Reading the binding site of a Stenotrophomonas acetyltransferase

A leucine near the start of a helix stands at the center of this site, with a strand on one side and the helix running on toward a cluster of charged side chains. The target is a GCN5 family acetyltransferase from Stenotrophomonas, and the binder is a 73-residue minibinder. All structures here are computer predictions, and every outcome is calculated from the modelled interface rather than measured.

Target sequence: MANQEGIALAPAEPEDVEQLCTSLQRFNRPFVGEAQESEVRIVARDAQGALLGGILADVALGWLEIHVLWVEPGLRSTGLGSALLEACERRARELGAHSARLDTFDWQAEPFYACHGYAVFARLGDYPPGHERVFMSKRLV

Starting binder: MTEEIREELEEVAAADDDELAAYMEEVDREIAEEDLEITGRAGVALFVLSHQLRRGDITPDEFRAKVKALLEQ

Structure prediction before any mutation:
Amino acid sequence: MANQEGIALAPAEPEDVEQLCTSLQRFNRPFVGEAQESEVRIVARDAQGALLGGILADVALGWLEIHVLWVEPGLRSTGLGSALLEACERRARELGAHSARLDTFDWQAEPFYACHGYAVFARLGDYPPGHERVFMSKRLV
Amino acid sequence: MTEEIREELEEVAAADDDELAAYMEEVDREIAEEDLEITGRAGVALFVLSHQLRRGDITPDEFRAKVKALLEQ
Repeated sequence: MANQEGIALAPAEPEDVEQLCTSLQRFNRPFVGEAQESEVRIVARDAQGALLGGILADVALGWLEIHVLWVEPGLRSTGLGSALLEACERRARELGAHSARLDTFDWQAEPFYACHGYAVFARLGDYPPGHERVFMSKRLV
Repeated sequence: MTEEIREELEEVAAADDDELAAYMEEVDREIAEEDLEITGRAGVALFVLSHQLRRGDITPDEFRAKVKALLEQ
């Protein structure tokens, strides 16, 4: 599409992406300060170094966000998933989190999180078509 | 199991209640200072047993007995 003189539309360059992010961060600064994202990562490996499971999460702005909780199928029902989740939540409280959140698909782990006190606060339908994406949260304090 | 895990299991199996509390705090400190890495199935079992102990699902005596059983594998 041709642009009028003085306004050009073009694909972003890498430096444009960085500058856009920086501009938004600067705009947000008065509300969040120099807030830092603290990572929580716990992994289990066998003797050969292969992953048996783990949890990847971060704490920012008073919230724990769980990105990944995975346990090899052969170790499911051993309690490893629960142990990982609770260790992560305990660390998050030390980092100042008052609440936790995650999203999961309707075929994944909704019942597991519900057993640990997470409650659904939103569902997005047809995400993917025929399924739901489920958003859950829990008060940690 | 590795020699390091065996030594950890031996120490924990012989620990009194105050030493167990200190052990749990050390695990939390490792998570806080560095990513915690759990090694091997014995390490996984110890981590799960520690979680059960924190919840009160097992007593310290039951915990020590179960850790000792891991050493016998």

The binder's second helix lies by target I42, R90 and R91. The loop that follows runs along target R41 to R45, and the third helix covers target G79 to A87, including the central leucine, L80. All substitutions are in the binder. Each variant is compared with the baseline, the best design up to that point.

Q: What happens with I38P in the loop and V48A in the third helix?

A: Predicted affinity falls sharply, and the variant cannot be placed reliably. Binder I38 makes backbone hydrogen bonds with target V43 and R45, while binder V48 rests against target G79 and L80. Proline has no amide hydrogen to donate and alanine covers less surface, so either could be responsible.

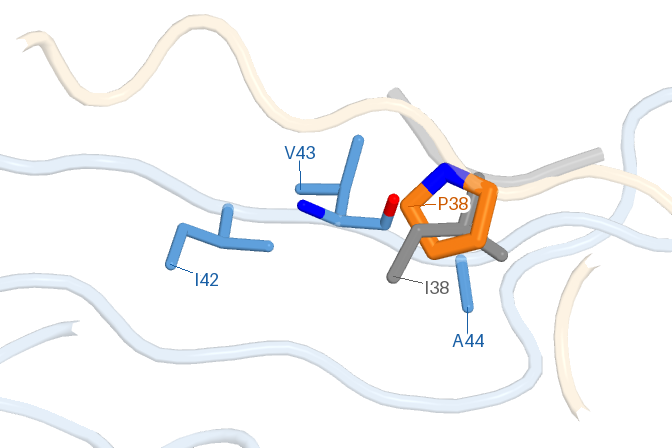
I38P laid onto the earlier pose near target I42, V43 and A44, with the old side chain gray, the new one orange and target residues blue. Only one of the repeated predictions is pictured each time, with dashes for its possible hydrogen bonds; the description keeps to bonds found in a majority of the models.

Q: How does F47M, in the third helix, fare?

A: It is predicted to be severely damaging. Binder F47 nestles among target L80, A83, L84 and A87, and with methionine no dependable binding mode emerges. Both side chains are hydrophobic, so the patch probably needs the broad, rigid shape of the ring.

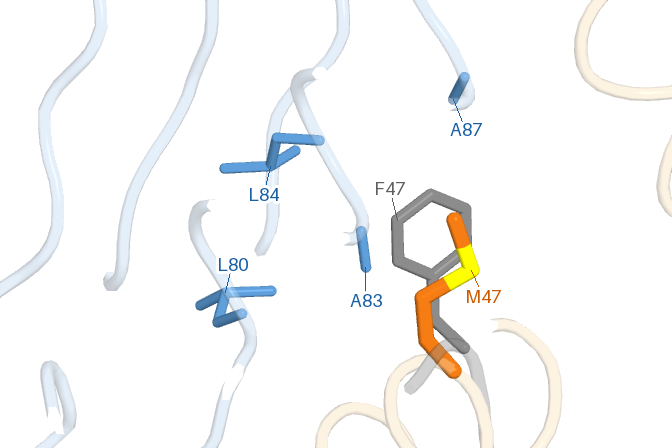
F47M with target L80, A83, L84 and A87.

Q: What follows from I38F and G40A, both in the loop?

A: Predicted binding is greatly reduced, leaving the binder's position uncertain. In the baseline, binder I38 touches target A44, and binder G40 hydrogen bonds through its backbone to target R45. A ring may crowd the strand, or alanine may resist a backbone shape that glycine allows.

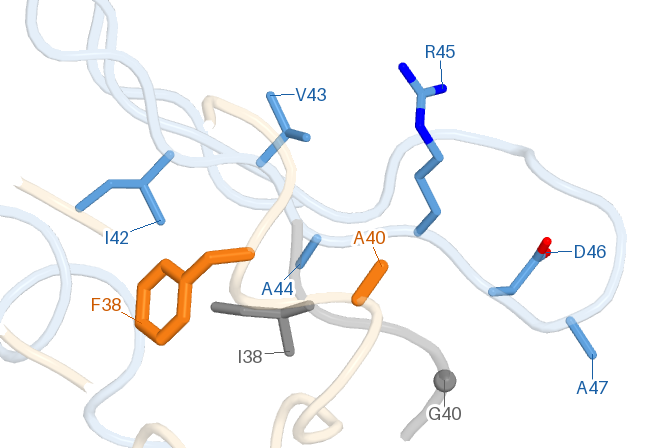
I38F and G40A laid onto the earlier pose along target I42 to A47.

Q: What do V44I and R54A do to the third helix?

A: Predicted affinity rises, and this variant becomes the baseline. Binder V44 touches only target L80, whereas the longer isoleucine also reaches target A44 and L75. Alanine at 54 removes a positive charge from beside target R90. Fuller packing and less repulsion are both plausible, and the credit cannot be divided. Elsewhere, binder E34 gains a salt bridge to target R41, binder L36 loses its backbone bond to that residue, and binder R41 meets target L75.

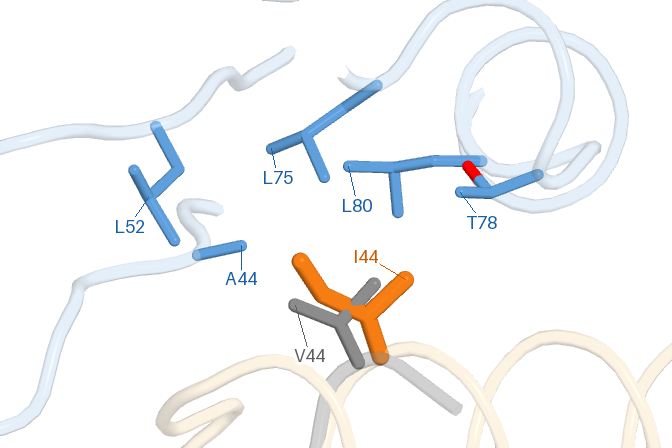
V44I with target A44, L52, L75, T78 and L80.

Q: What is the effect of R41Y, early in the binder's third helix?

A: The substitution is computed to be strongly unfavorable. Tyrosine keeps the arginine's contact with target L75 and adds target L52, but binder I44 loses L75 and binder F47 loses target A87. The stiff ring may unsettle neighboring packing that a flexible arginine accommodates.

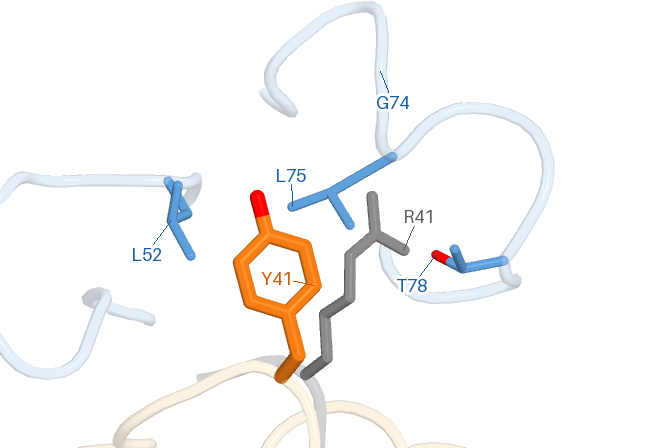
R41Y with target L52, G74, L75 and T78.

Q: How do I38M in the loop and H51L in the third helix perform?

A: Predicted binding is reduced. Methionine keeps the contacts with target A44 and R45 and extends to L80. Leucine trades the histidine's contact with target A83 for A87, staying beside E86. The contacts give no clear reason for the decline.

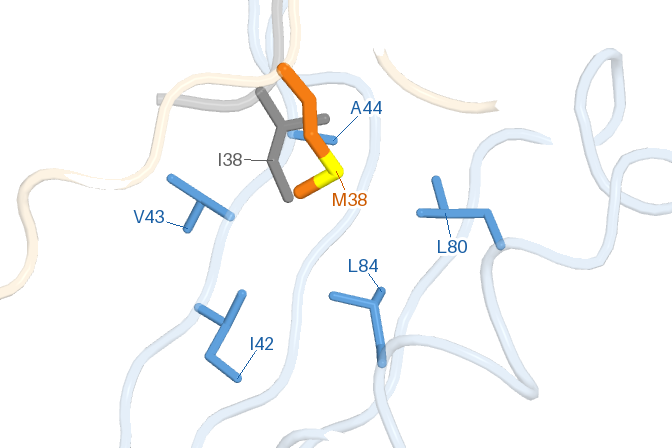
I38M with target I42, V43, A44, L80 and L84.

Q: What comes of T39I in the loop with R55N in the third helix?

A: The pair is predicted to be advantageous and is carried forward. Binder residue 39 only grazes target R45, D46 and A47, before and after. At 55, a salt bridge to target E86 gives way to a hydrogen bond, and binder V48 gains contact with target A83. The salt bridge appears dispensable, though the contacts do not show which substitution helps.

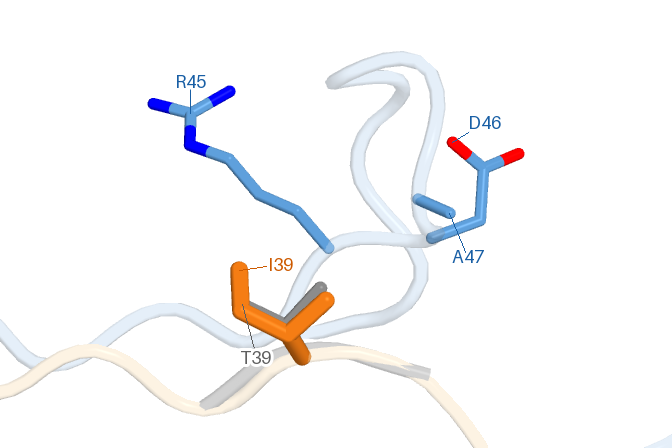
T39I with target R45, D46 and A47.

Q: What if that asparagine is shortened, with N55S?

A: Predicted binding is essentially unchanged, and the baseline stays. Serine loses the hydrogen bond to target E86 and finds no lasting replacement. That bond probably contributes little, as is common where water competes for polar groups.

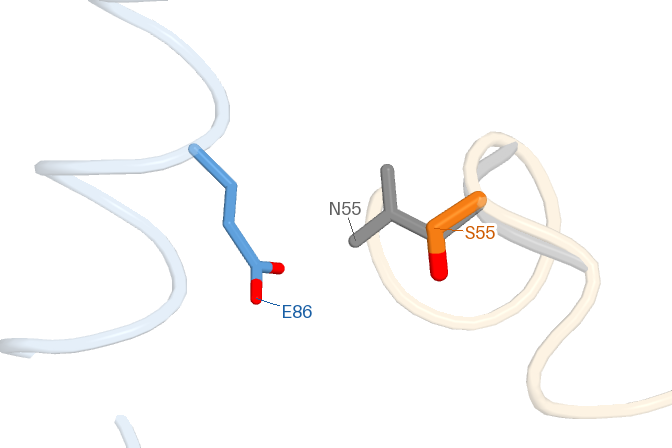
N55S with target E86.

Q: What results from D28Y in the second helix together with R41Y?

A: Predicted affinity drops steeply. Tyrosine at 28 leans against target R90 but gives up the aspartate's salt bridge. Binder R41, which in this baseline hydrogen bonds to the backbone of target G74, loses that bond as tyrosine, and binder I44 again loses target L75. Since R41Y fares badly alone, the share of D28Y is unclear.

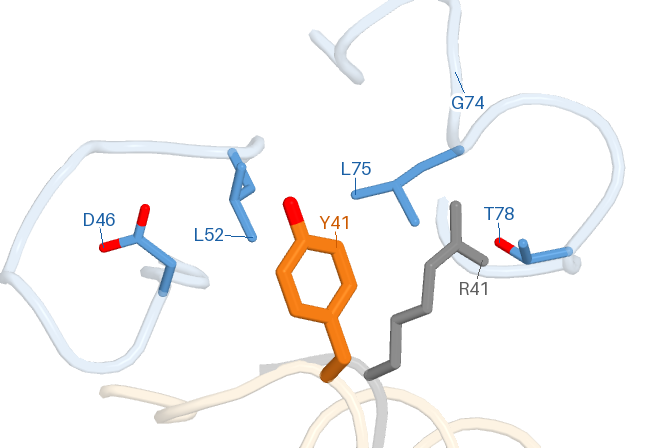
R41Y with target D46, L52, G74, L75 and T78.

Q: How does the loop respond to I39L?

A: The swap is computed to be unfavorable. Isoleucine brushes target R45, D46 and A47, and leucine brushes just R45 and D46. Such faint contacts explain little. Isoleucine's branching near the backbone may better suit the extended shape of the loop.

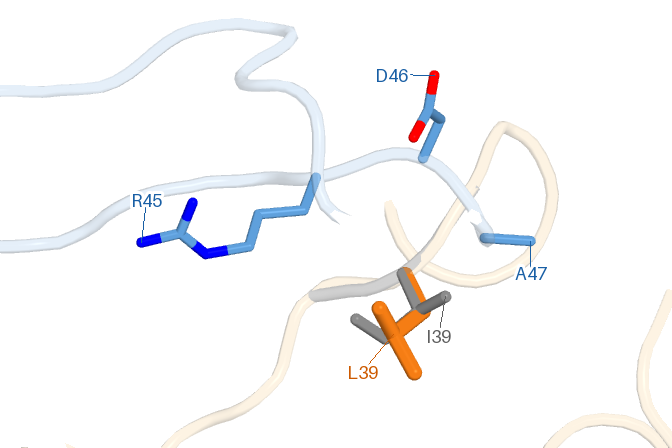
I39L with target R45, D46 and A47.

Q: What does D28V do on its own?

A: It is predicted to be highly damaging. Valine removes a negative charge near target E94, but it also forfeits the salt bridge and hardly reaches target R90. Other contacts rearrange, with binder I31 leaving target I42 and binder E34 losing its salt bridge to target R41. The pairing with R90 seems to help position the second helix.

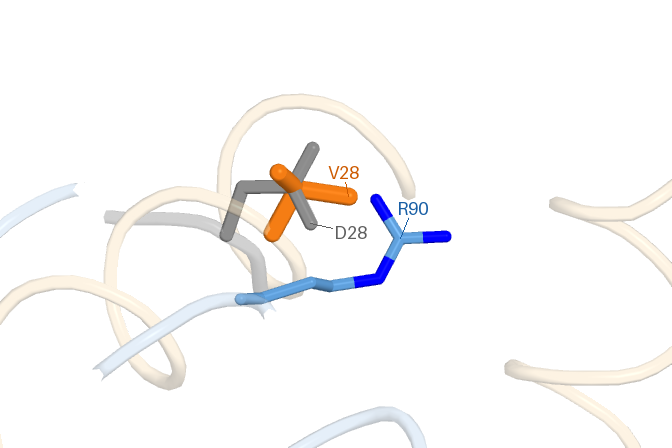
D28V near target R90, with the old binder laid onto the new pose.

Q: What happens with A32P in the second helix and L36W in the loop?

A: Predicted binding is much reduced, and the model offers no trustworthy complex. Binder A32 sits against target R91, and binder L36 skims target I42. Proline could disrupt the helix, and tryptophan could be too bulky beside the strand.

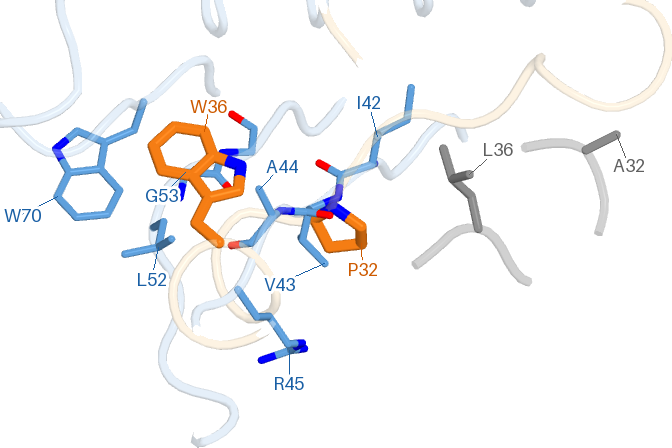
L36W and A32P laid onto the earlier pose near target I42 to R45, L52 and W70.

Q: What is the result of V48P, midway along the third helix?

A: Predicted affinity falls a long way. Binder V48 lies against target G79 and A83, and with proline the docking becomes uncertain. Proline interrupts helical hydrogen bonding, so it probably distorts the stretch that presents binder I44 and F47.

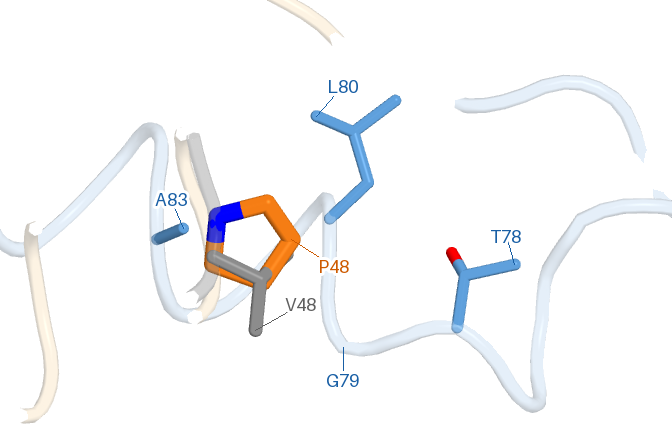
V48P laid onto the earlier pose near target T78, G79, L80 and A83.

Q: How do R41H and A54L, both in the third helix, turn out?

A: Together they are computed to be very unfavorable. Histidine loses the hydrogen bond to target G74 and scarcely meets L75, and binder I44 loses L75 too. Leucine at 54 makes fuller contact with target R90 than alanine does. The pattern resembles R41Y and points toward the lost arginine, without clearing A54L.

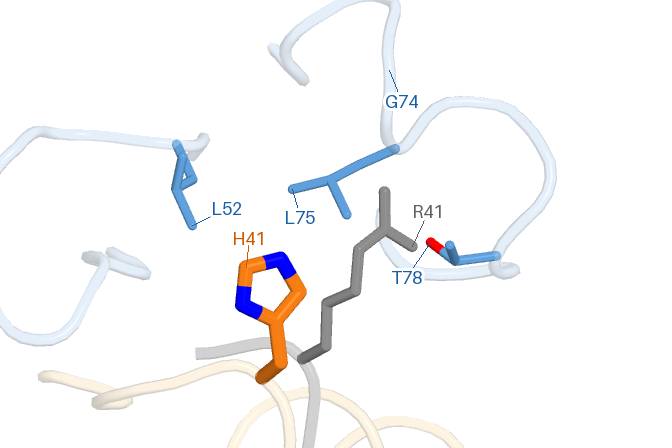
R41H with target L52, G74, L75 and T78.

Q: What does H51V bring to the third helix?

A: Predicted binding is improved, making this the new baseline. Histidine here touches target A87, while valine settles against A83, and binder E34 adds contact with target R41. A compact nonpolar side chain may fit best over the small alanine. The earlier leucine does not contradict this, since it is larger and is accompanied by I38M.

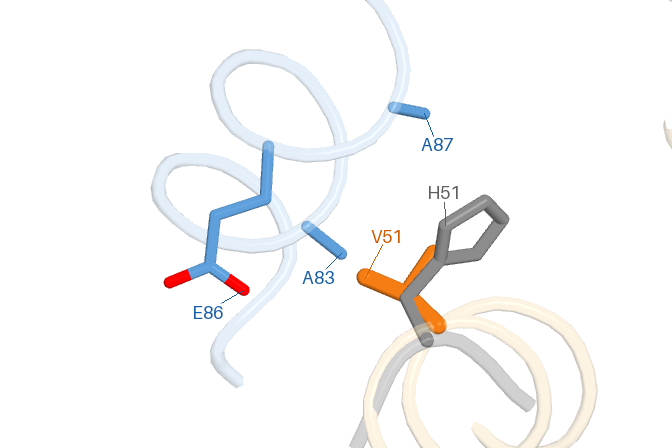
H51V with target A83, E86 and A87.

Q: What happens when an aromatic ring is introduced with N55F?

A: It is predicted to be tolerated, with no clear gain, and is not kept. Phenylalanine replaces the hydrogen bond to target E86 with contact along E86 and R90. Serine, asparagine and phenylalanine all perform similarly, suggesting that this position asks little of its side chain.

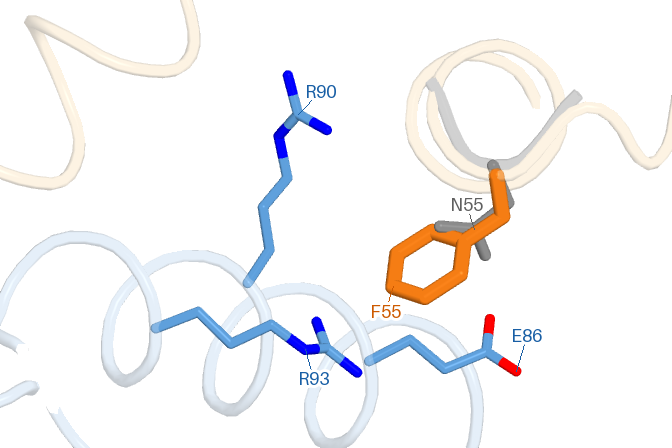
N55F with target E86, R90 and R93.

Q: What follows from A32Y in the second helix and R41D in the third?

A: Predicted affinity falls heavily, and the binder shifts on the target. Tyrosine keeps the contact with target R91, adds I42 and A87, and hydrogen bonds to the A87 backbone. Aspartate holds neither target G74 nor L75. Losing the arginine is a likely cause, although the tyrosine may also push the binder aside.

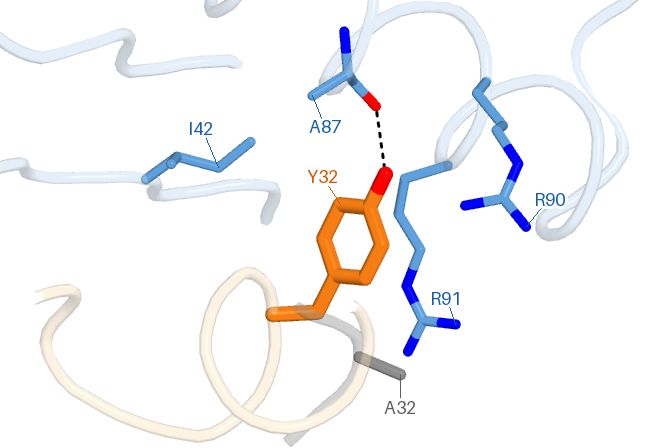
A32Y with target I42, A87, R90 and R91.

Q: How do the conservative substitutions D28E and F47Y fare?

A: The combination is predicted to be severely damaging. Glutamate keeps the salt bridge to target R90 and remains near E94. Tyrosine still touches target L80 and A83 but loses L84 and A87. A hydroxyl fitting poorly into this nonpolar patch is the likelier explanation, though neither substitution is tested alone.

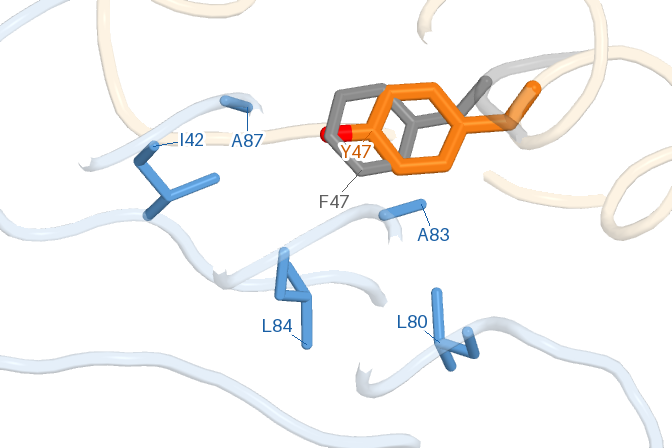
F47Y with target I42, L80, A83, L84 and A87.

Q: What is the effect of G40H in the loop with V48T in the third helix?

A: Predicted binding is sharply reduced, and no convincing arrangement is found. Histidine adds bulk where binder G40 meets the backbone of target R45, and threonine brings a hydroxyl to the contact with target G79 and A83. Either could account for the loss.

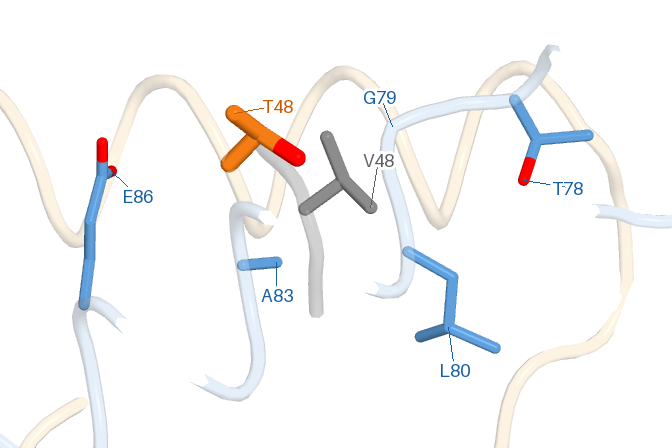
V48T with target T78, G79, L80, A83 and E86.

The best design overall carries T39I, V44I, H51V, R54A and R55N. Its predicted binding is far better than that of the starting binder, and its interface is modelled with confidence.

Final binder: MTEEIREELEEVAAADDDELAAYMEEVDREIAEEDLEIIGRAGIALFVLSVQLANGDITPDEFRAKVKALLEQ

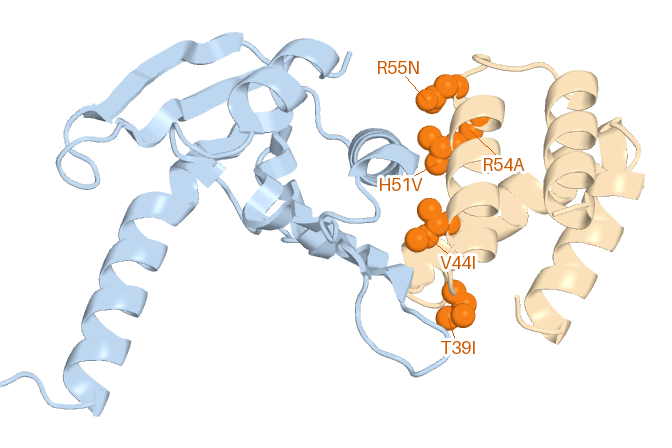
The final complex, with the target pale blue, the binder pale orange and side chains that differ from the start as orange spheres.

The predictions favor a closely fitted nonpolar core on the binder's third helix: phenylalanine at 47 among target L80, A83, L84 and A87, isoleucine at 44 reaching target A44, L75 and L80, and valines at 48 and 51 over target A83. On either side, they favor binder R41 at target G74 and L75, and binder D28 paired with target R90. Along the target strand, they favor binder I38 and G40 bonding through their backbones to R45, with isoleucine over leucine at 39. Position 55 is permissive. The support for I44 and A54, and for keeping I38 and G40, comes only from combined substitutions.

The predictions argue against proline in the contacting helices or at 38, against replacing binder F47 or R41, and against removing the charge at 28. They also caution against judging a side chain by how much it touches, since several larger ones add contacts in variants whose predicted affinity falls.